Editing a nanobody against a bacterial receiver domain

The target was a cyclic-phosphate processing Receiver domain-containing protein from Acidobacteriota, or possibly one domain of it: MTERILIVEDDEGRCNWFRAQLLNYELDITCDVTEAICWLKERDYRVIFLDHDLVTEQYEATDFDDERTGYAVAQWLAAHPEYQREAEIVIHSLNYPGAERMLRVLQESGRQARHIPFTTLMMDPPL

The starting binder was a nanobody (VHH) of 113 residues: DVQLQASGGGSVQAGGSLRLSCVASQNISDFSYLGWYRQVPGSQRERVALILVTLISYAGSVEGRFTISRDNAKNSIYLQMNNLKPEDSAVYYCRAGYHKSYWGQGTQVTVSS

The two are predicted to dock like this:
């Protein structure tokens, strides 16, 4: 059984955390919006994890490049309902305003989406 | 604070089965993390099974033999353990949460050869 998970994330520590948790899945991990969309067109995912802030630095809303953040992936999914119809989308971003925008556009398009901040996902304290 | 009560442990012969239960003191529908861990005295606690959001993962040593599940209506998390081996003997702990995780007190599983 080799179901696929997409993880759109730029932080290596978080990527390693996902790899350690999800050993029974094939993980596609990228911080590149173009690559993520390419895979969304070509592959079926069980769950899609989206961060908002990626390798491109974002300083203020007026300087914000939506096309280089996870918001672009969310917009694409919302605009293309024939792709990934059964995937659950988890926005794991700690950028709450960005996550709220992503969640709204996805849910308004009828997708199964929820915001679970990464700090909530990573509830496995060292023993 | 959420309280987790684990039960269902006991003694069983190798090849046998046990079902562990973990009942939460409140609704678990929103919990994003539910897991079972085990610990042998003198060793570190190891994760045996995990539900992360809707994704299920198992330690390699139990894959195909153990099944984690949840029943939101009963605020319960389960671990069905089949084809038990002596090396599965341990204290089993449930863990669950959303913003903060909580641990059960543990239930002893002893598998005789």
């Amino acid at each position: 059984m080799t179901e696929r998970i997409l993880i759109v994330e730029d932080d290596e520590g978080r990527c390693n955390w996902f790899r350690a948790q999800l050993l029974n899945y094939e993980l596609d991990i990228t911080c590149d919006v173009t690559e993520a969309i390419c895979w969304l067109k070509e592959r079926d995912y069980r769950v899609i994890f989206l961060d908002h802030d990626l390798v491109t630095e974002q300083y203020e809303a007026t300087d914000f490049d939506d096309e280089r953040t996870g918001y672009a992936v969310a917009q694409w999914l919302a605009a293309h309902p024939e792709y990934q119809r059964e995937a659950e989308i988890v926005i794991h971003s700690l950028n709450y305003p960005g996550a709220e925008r992503m969640l709204r556009v996805l849910q308004e398009s009828g997708r199964q989406a929820r915001h679970i901040p990464f700090t909530t996902l990573m509830m496995d304290p060292p023993l | 604070d959420v309280q987790l009560q684990a039960s269902g442990g006991g003694s069983v012969q190798a090849g046998g089965s046990l079902r562990l239960s973990c009942v939460a003191s409140q609704n678990i529908s929103d919990f994003s993390y539910l897991g079972w861990y085990r610990q042998v005295p003198g060793s570190q606690r190891e994760r045996v099974a995990l539900i992360l959001v809707t994704l299920i993962s198992y330690a390699g040593s139990v894959e195909g033999r153990f099944t984690i599940s949840r029943d939101n209506a009963k605020n319960s998390i389960y671990l069905q353990m089949n084809n038990l081996k002596p090396e599965d003997s341990a204290v089993y702990y449930c863990r669950a949460g959303y913003h903060k995780s909580y641990w059960g007190q543990g239930t002893q599983v002893t598998v005789s050869s």

Residues are numbered sequentially along each chain, not by an antibody scheme. All structures and binding effects here were computed, not measured.

In the starting model, the binder's CDR2 set Leu55 among target Ile5, Leu22, Tyr25, Val47 and Phe49, with hydrogen bonds nearby to target Gln21, Asn24, Tyr25, Arg46 and Glu88. CDR1 rested on target Ile116, CDR3 lay along the target from Thr120 to Pro125, and framework residues also made contact. Each design was an edit of the best so far, called the parent.

The Y98A edit gave no predicted change in binding. In CDR3, Tyr98 had packed against target Thr120, which alanine only grazed, and the hydrogen bond from binder Thr54 to target Glu88 also disappeared. The aromatic ring seemed dispensable, but removing it offered no advantage, so the parent stayed.

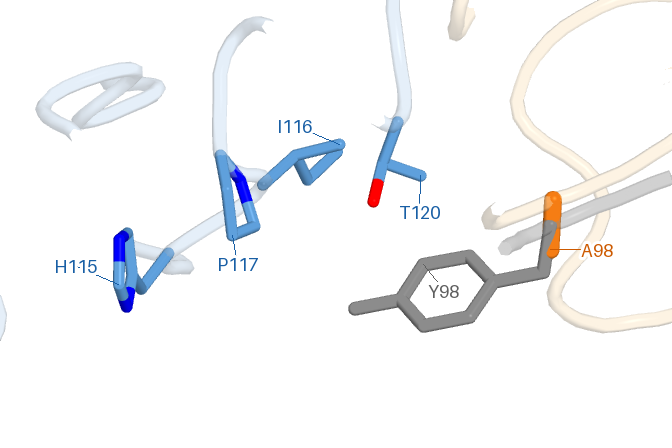
Y98A, with the old side chain in gray, the new one in orange, and target His115, Ile116, Pro117 and Thr120 in blue. Each close-up shows one of several predicted models, with close polar atoms joined by dashes; the text counts only contacts that most of the models share.

L55I was, by prediction, probably a worse binder and was set aside. Leu55 had nestled in the target's hydrophobic cluster around Leu22, Val47 and Phe49, whereas the variant could not be placed reliably. Isoleucine is just as hydrophobic but branches closer to the backbone, which suggested that this pocket was sensitive to shape.

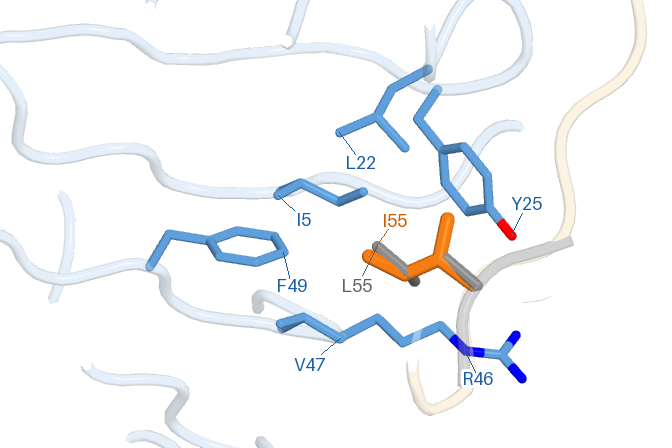
L55I among target Ile5, Leu22, Tyr25, Arg46, Val47 and Phe49.

The H99G design's modelled grip on the target was tighter than before. His99 in CDR3 had only brushed target Thr120, while glycine formed a backbone-to-backbone hydrogen bond with it. Losing the side chain may have let the loop approach more closely or adopt a shape difficult for other residues. This design became the parent.

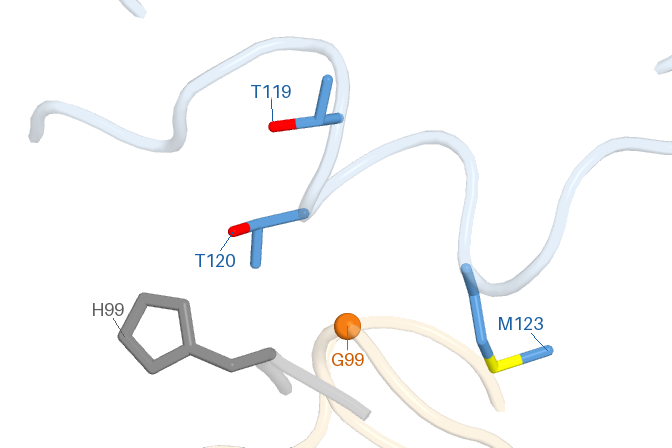
H99G beside target Thr119, Thr120 and Met123.

Against the target, L50R was predicted to perform worse than the parent and was dropped. Leu50 in CDR2 had made only glancing contact with target Gln21, and the arginine variant had no dependable pose. The contacts left the loss unexplained, though a long, charged side chain may have been hard to accommodate.

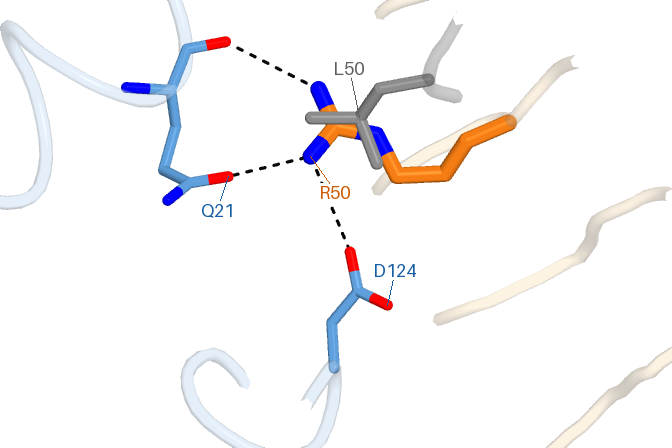
L50R near target Gln21 and Asp124.

Predicted binding with S57L worsened sharply. Ser57 in CDR2 had hydrogen-bonded to the backbone of target Gln21, and with leucine no convincing complex emerged. Leucine lacks the hydroxyl and is considerably larger, so lost bonding and crowding were both plausible causes. Serine stayed.

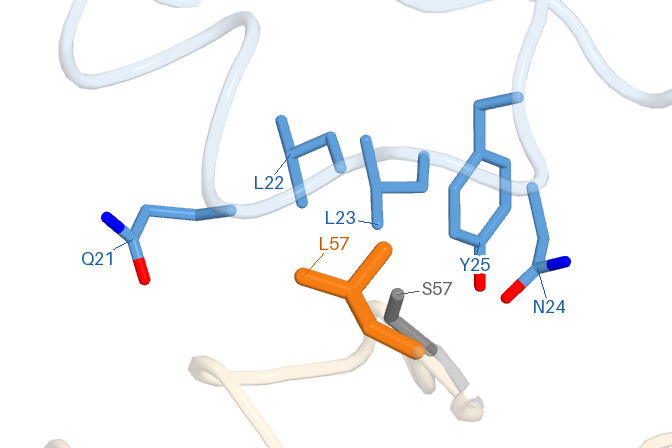
S57L, laid onto the earlier design's pose, beside target Gln21 through Tyr25.

S32G gave a worse predicted binder and was not kept. In this parent, Ser32 of CDR1 lay only lightly against target Thr120 and Leu121, and the variant's placement was uncertain. Such faint contacts explained little, but glycine may have made the loop too flexible.

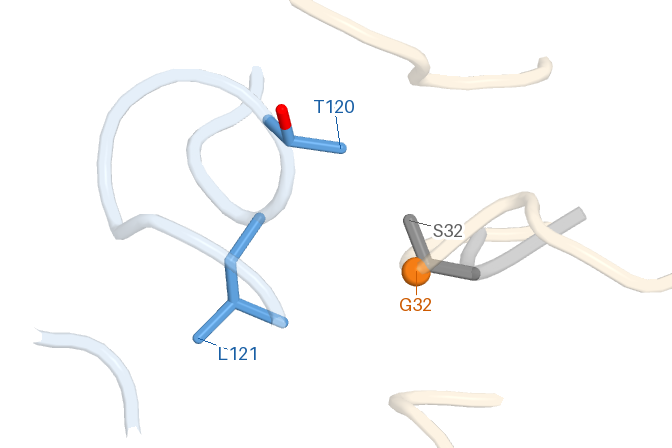
S32G near target Thr120 and Leu121.

The models marked I56P as probably a much better binder. Proline kept the backbone hydrogen bond that Ile56 had made to target Tyr25, and the neighboring binder residue Leu55 gained packing against target Arg46. Because the proline ring restricts the backbone, it may have held CDR2 in a shape suited to the site. The new parent carried H99G + I56P.

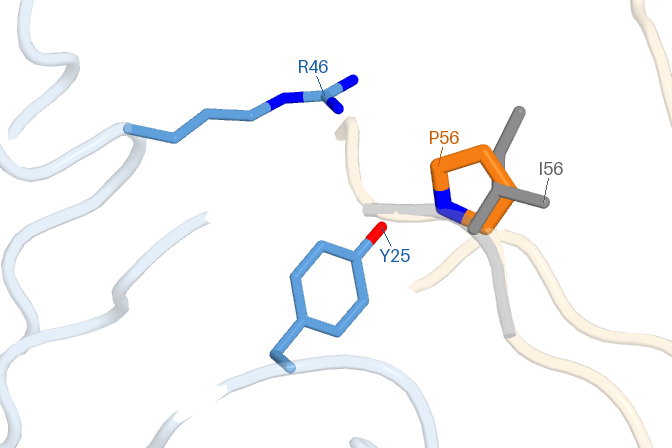
I56P beside target Tyr25 and Arg46.

With R95M, the computed grip was looser than before. Arg95 in CDR3 had formed a salt bridge with target Asp124, whereas uncharged methionine merely skimmed target Pro125. Binder Val53 gained packing on target Phe49 and Val90, but binder Thr54 lost its bond to target Glu88. The missing polar interactions probably outweighed the new packing, and arginine was retained.

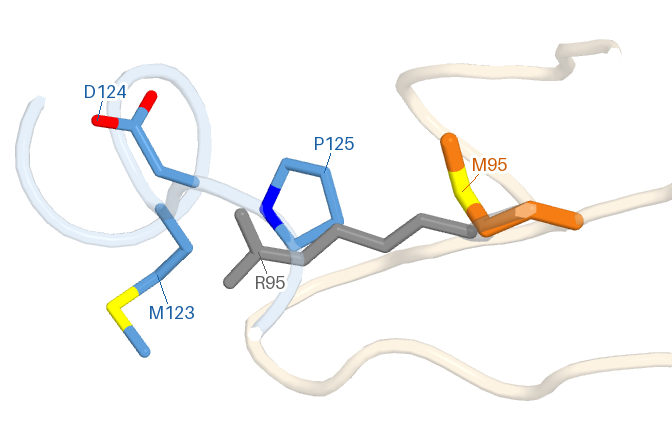
R95M near target Met123, Asp124 and Pro125.

The P56G design performed worse than the parent in the models. Glycine made the same backbone hydrogen bond to target Tyr25, so the contacts did not explain the difference. The result fitted the idea that stiffness mattered at this point in CDR2, and proline stayed.

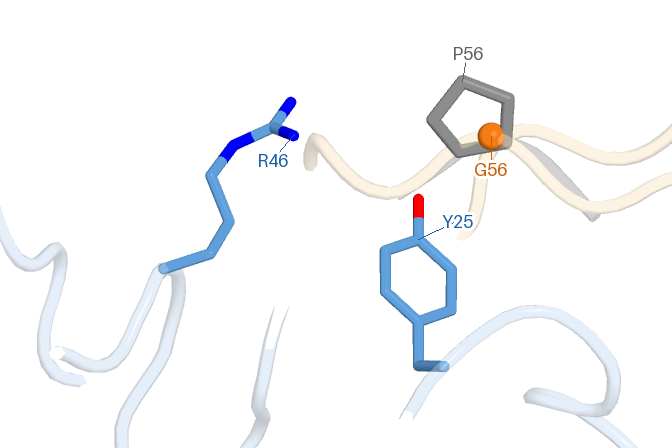
P56G beside target Tyr25 and Arg46.

Predicted binding with S32A held. Ser32 had packed on target Ile116 in this parent, while alanine only grazed Ile116 and Thr120, with mixed gains and losses elsewhere. Taken with the glycine result, this suggested that a small side chain was useful but the hydroxyl was not essential. The parent was unchanged.

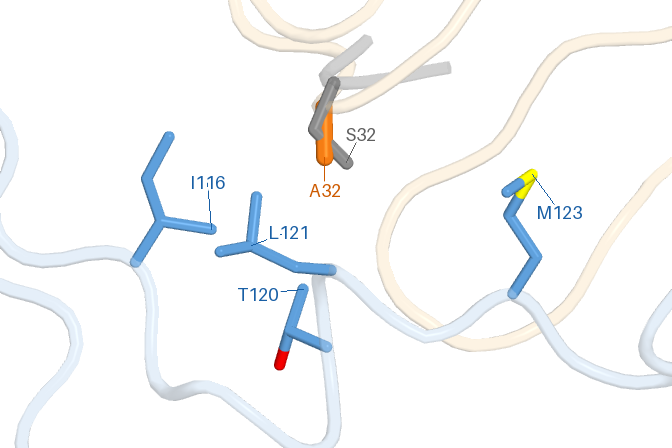
S32A near target Ile116, Thr120, Leu121 and Met123.

T54R produced a worse binder by computation and was discarded. Thr54 in CDR2 had hydrogen-bonded to target Glu88 and, through its backbone, to target Arg46. Arginine made a salt bridge with Glu88, but lost the backbone bond and brought its positive charge close to Arg46. Those costs probably exceeded the benefit of the new charge pair.

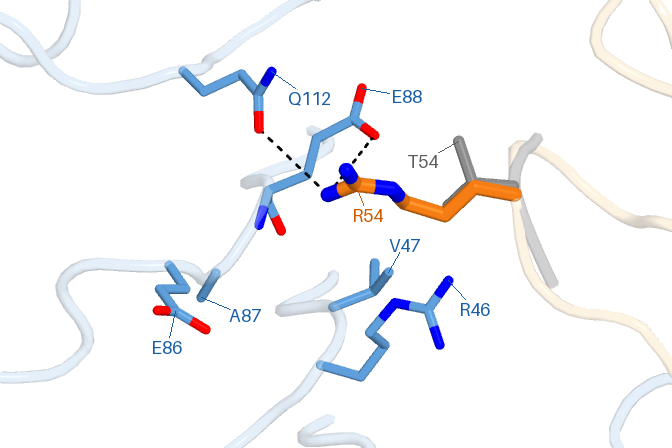
T54R with target Arg46, Val47, Glu86 and Glu88.

S57Q was judged in the models to be probably a worse binder. Glutamine preserved serine's hydrogen bond to the backbone of target Gln21 and even added packing on target Leu22, so the contacts showed no obvious penalty. Since leucine had also fared badly, the position seemed to favor a small residue, and serine again remained.

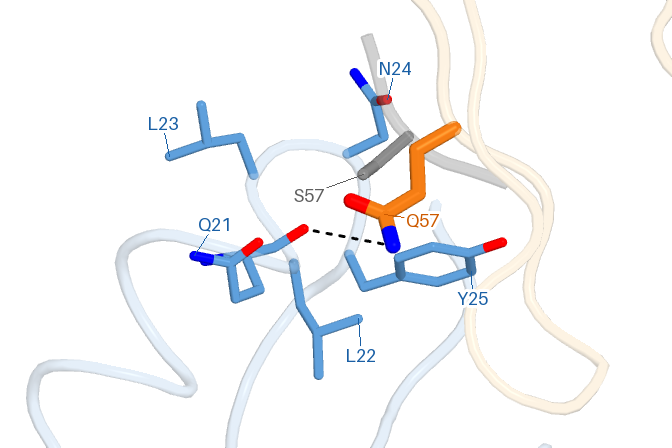
S57Q beside target Gln21 through Tyr25.

The D30R design's predicted grip was no tighter or looser than before. Asp30 in CDR1 had scarcely reached target Arg114, and arginine found no lasting partner. Tolerance of a charge reversal suggested a position at the fringe of the interface. The edit was not carried forward.

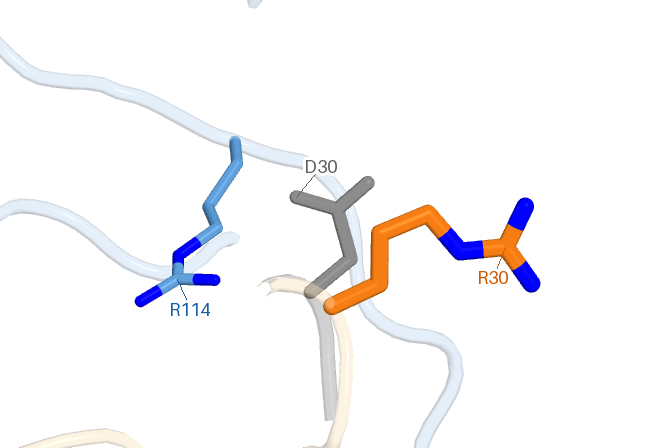
D30R near target Arg114.

Against the target, G99E fared worse than the parent in the predictions and was rejected. In this comparison, glycine and glutamate alike only brushed target Thr120 and Met123, but binder Tyr98 lost its packing on target Ile116. Restoring a side chain may have disturbed the shape of CDR3.

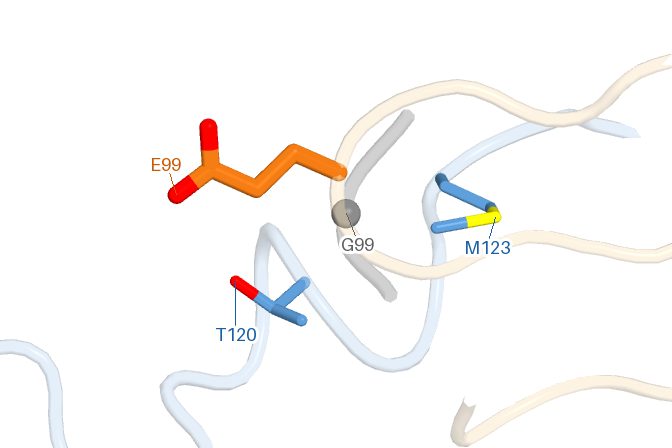
G99E near target Thr120 and Met123.

Computed binding with Y33Q improved greatly. Tyr33 in CDR1 had packed on target Met123 and Asp124 and hydrogen-bonded to the latter. Glutamine kept the Met123 packing and bonded instead to the backbone of target Leu121 and Met122, a task that suits its flexible, amide-tipped side chain. Binder Ser32 and Arg47 also gained bonds to the backbone of target Thr120 and Ala20, respectively, and binder Tyr37 packed on target Pro126. Replacing the ring apparently let the surfaces settle together. The parent now carried H99G + I56P + Y33Q.

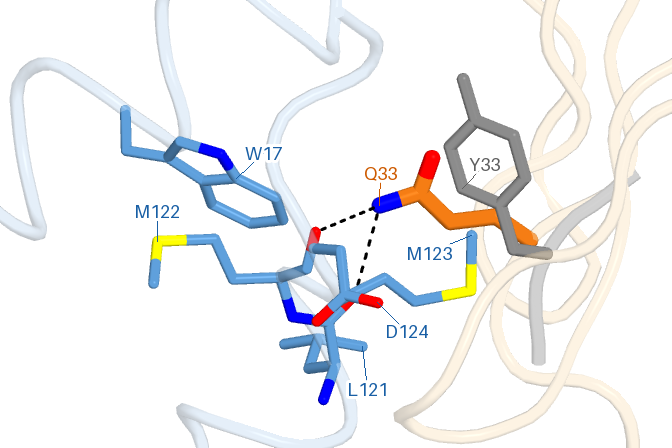
Y33Q with target Trp17, Leu121, Met122, Met123 and Asp124.

G99R yielded a far worse predicted binder. Gly99 by now made backbone-to-backbone hydrogen bonds with target Thr120 and Asp124, whereas arginine managed only a light touch on target Met123. Binder Gln33 lost its hold on target Met122 and Met123, and binder Tyr37 left target Pro126. Histidine, glutamate and arginine had all trailed glycine, pointing to limited space or backbone geometry more than to charge. Glycine stayed.

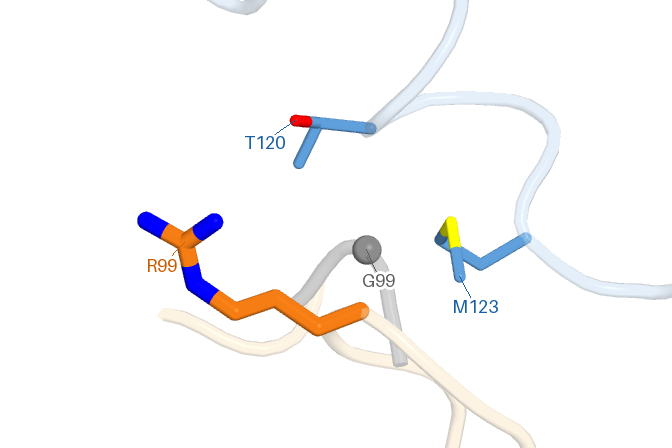
G99R near target Thr120 and Met123.

S101V was, on the computed evidence, probably a worse binder and was not adopted. Valine in CDR3 kept serine's packing on target Met123 and added target Asp124. However, binder Arg47 and Leu50 lost packing on target Gln21, as did binder Arg95 on target Pro126. The branched side chain may have gained local contact by shifting the wider fit.

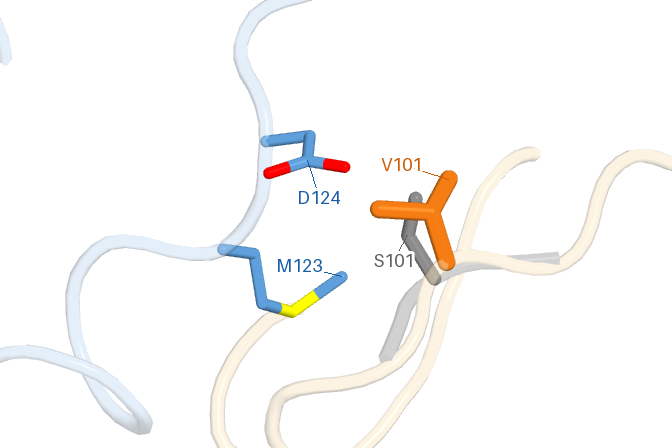
S101V beside target Met123 and Asp124.

The modelled grip of S32R was looser than before, so the parent stood. Arginine packed on target Ile116 and Thr120, but gave up serine's bond to the Thr120 backbone and approached the positive charge of target Arg114. Binder Tyr98 also lost its packing on Ile116. Since alanine had been tolerated in an earlier parent, bulk and repulsion seemed likelier causes than the missing hydroxyl alone.

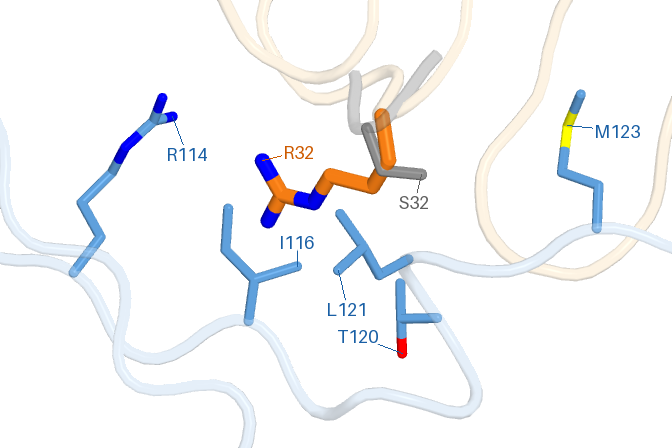
S32R with target Arg114, Ile116, Thr120, Leu121 and Met123.

The best design overall was Y33Q + I56P + H99G, predicted to bind far better than the starting nanobody and with a confidently modelled interface: DVQLQASGGGSVQAGGSLRLSCVASQNISDFSQLGWYRQVPGSQRERVALILVTLPSYAGSVEGRFTISRDNAKNSIYLQMNNLKPEDSAVYYCRAGYGKSYWGQGTQVTVSS

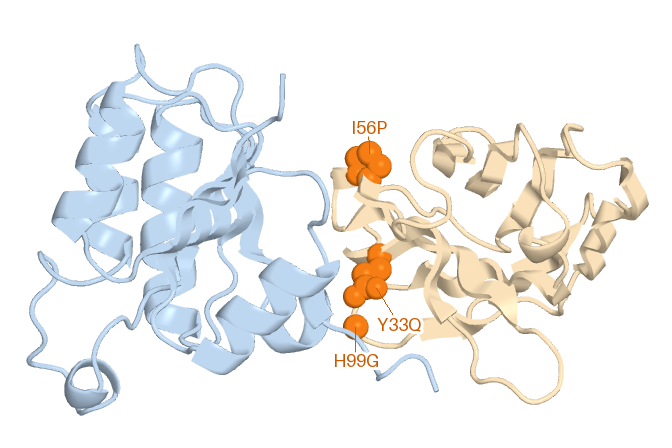
The whole final complex, with the target in pale blue, the binder in pale orange, and the side chains changed by Y33Q + I56P + H99G as orange spheres.

The predictions favored a binder that filled the target's hydrophobic pocket from a firm CDR2. That meant leucine at binder position 55, proline at 56, a small hydrogen-bonding serine at 57, and threonine at 54 between target Arg46 and Glu88. Binder Leu52 and Val53 added hydrophobic packing, and framework Arg47 and Glu63 added hydrogen bonds, though no edit tested them.

Along target Thr120 to Pro126, the predictions favored close hydrogen bonding to the backbone, with glutamine at binder position 33 and glycine at 99, supported by arginine at 95, serine at 101 and a small side chain at 32. They disfavored added bulk at 32, 57, 99 and 101, glycine at 32 or 56, isoleucine at 55, arginine at 50, and positive charge beside target Arg46 or Arg114.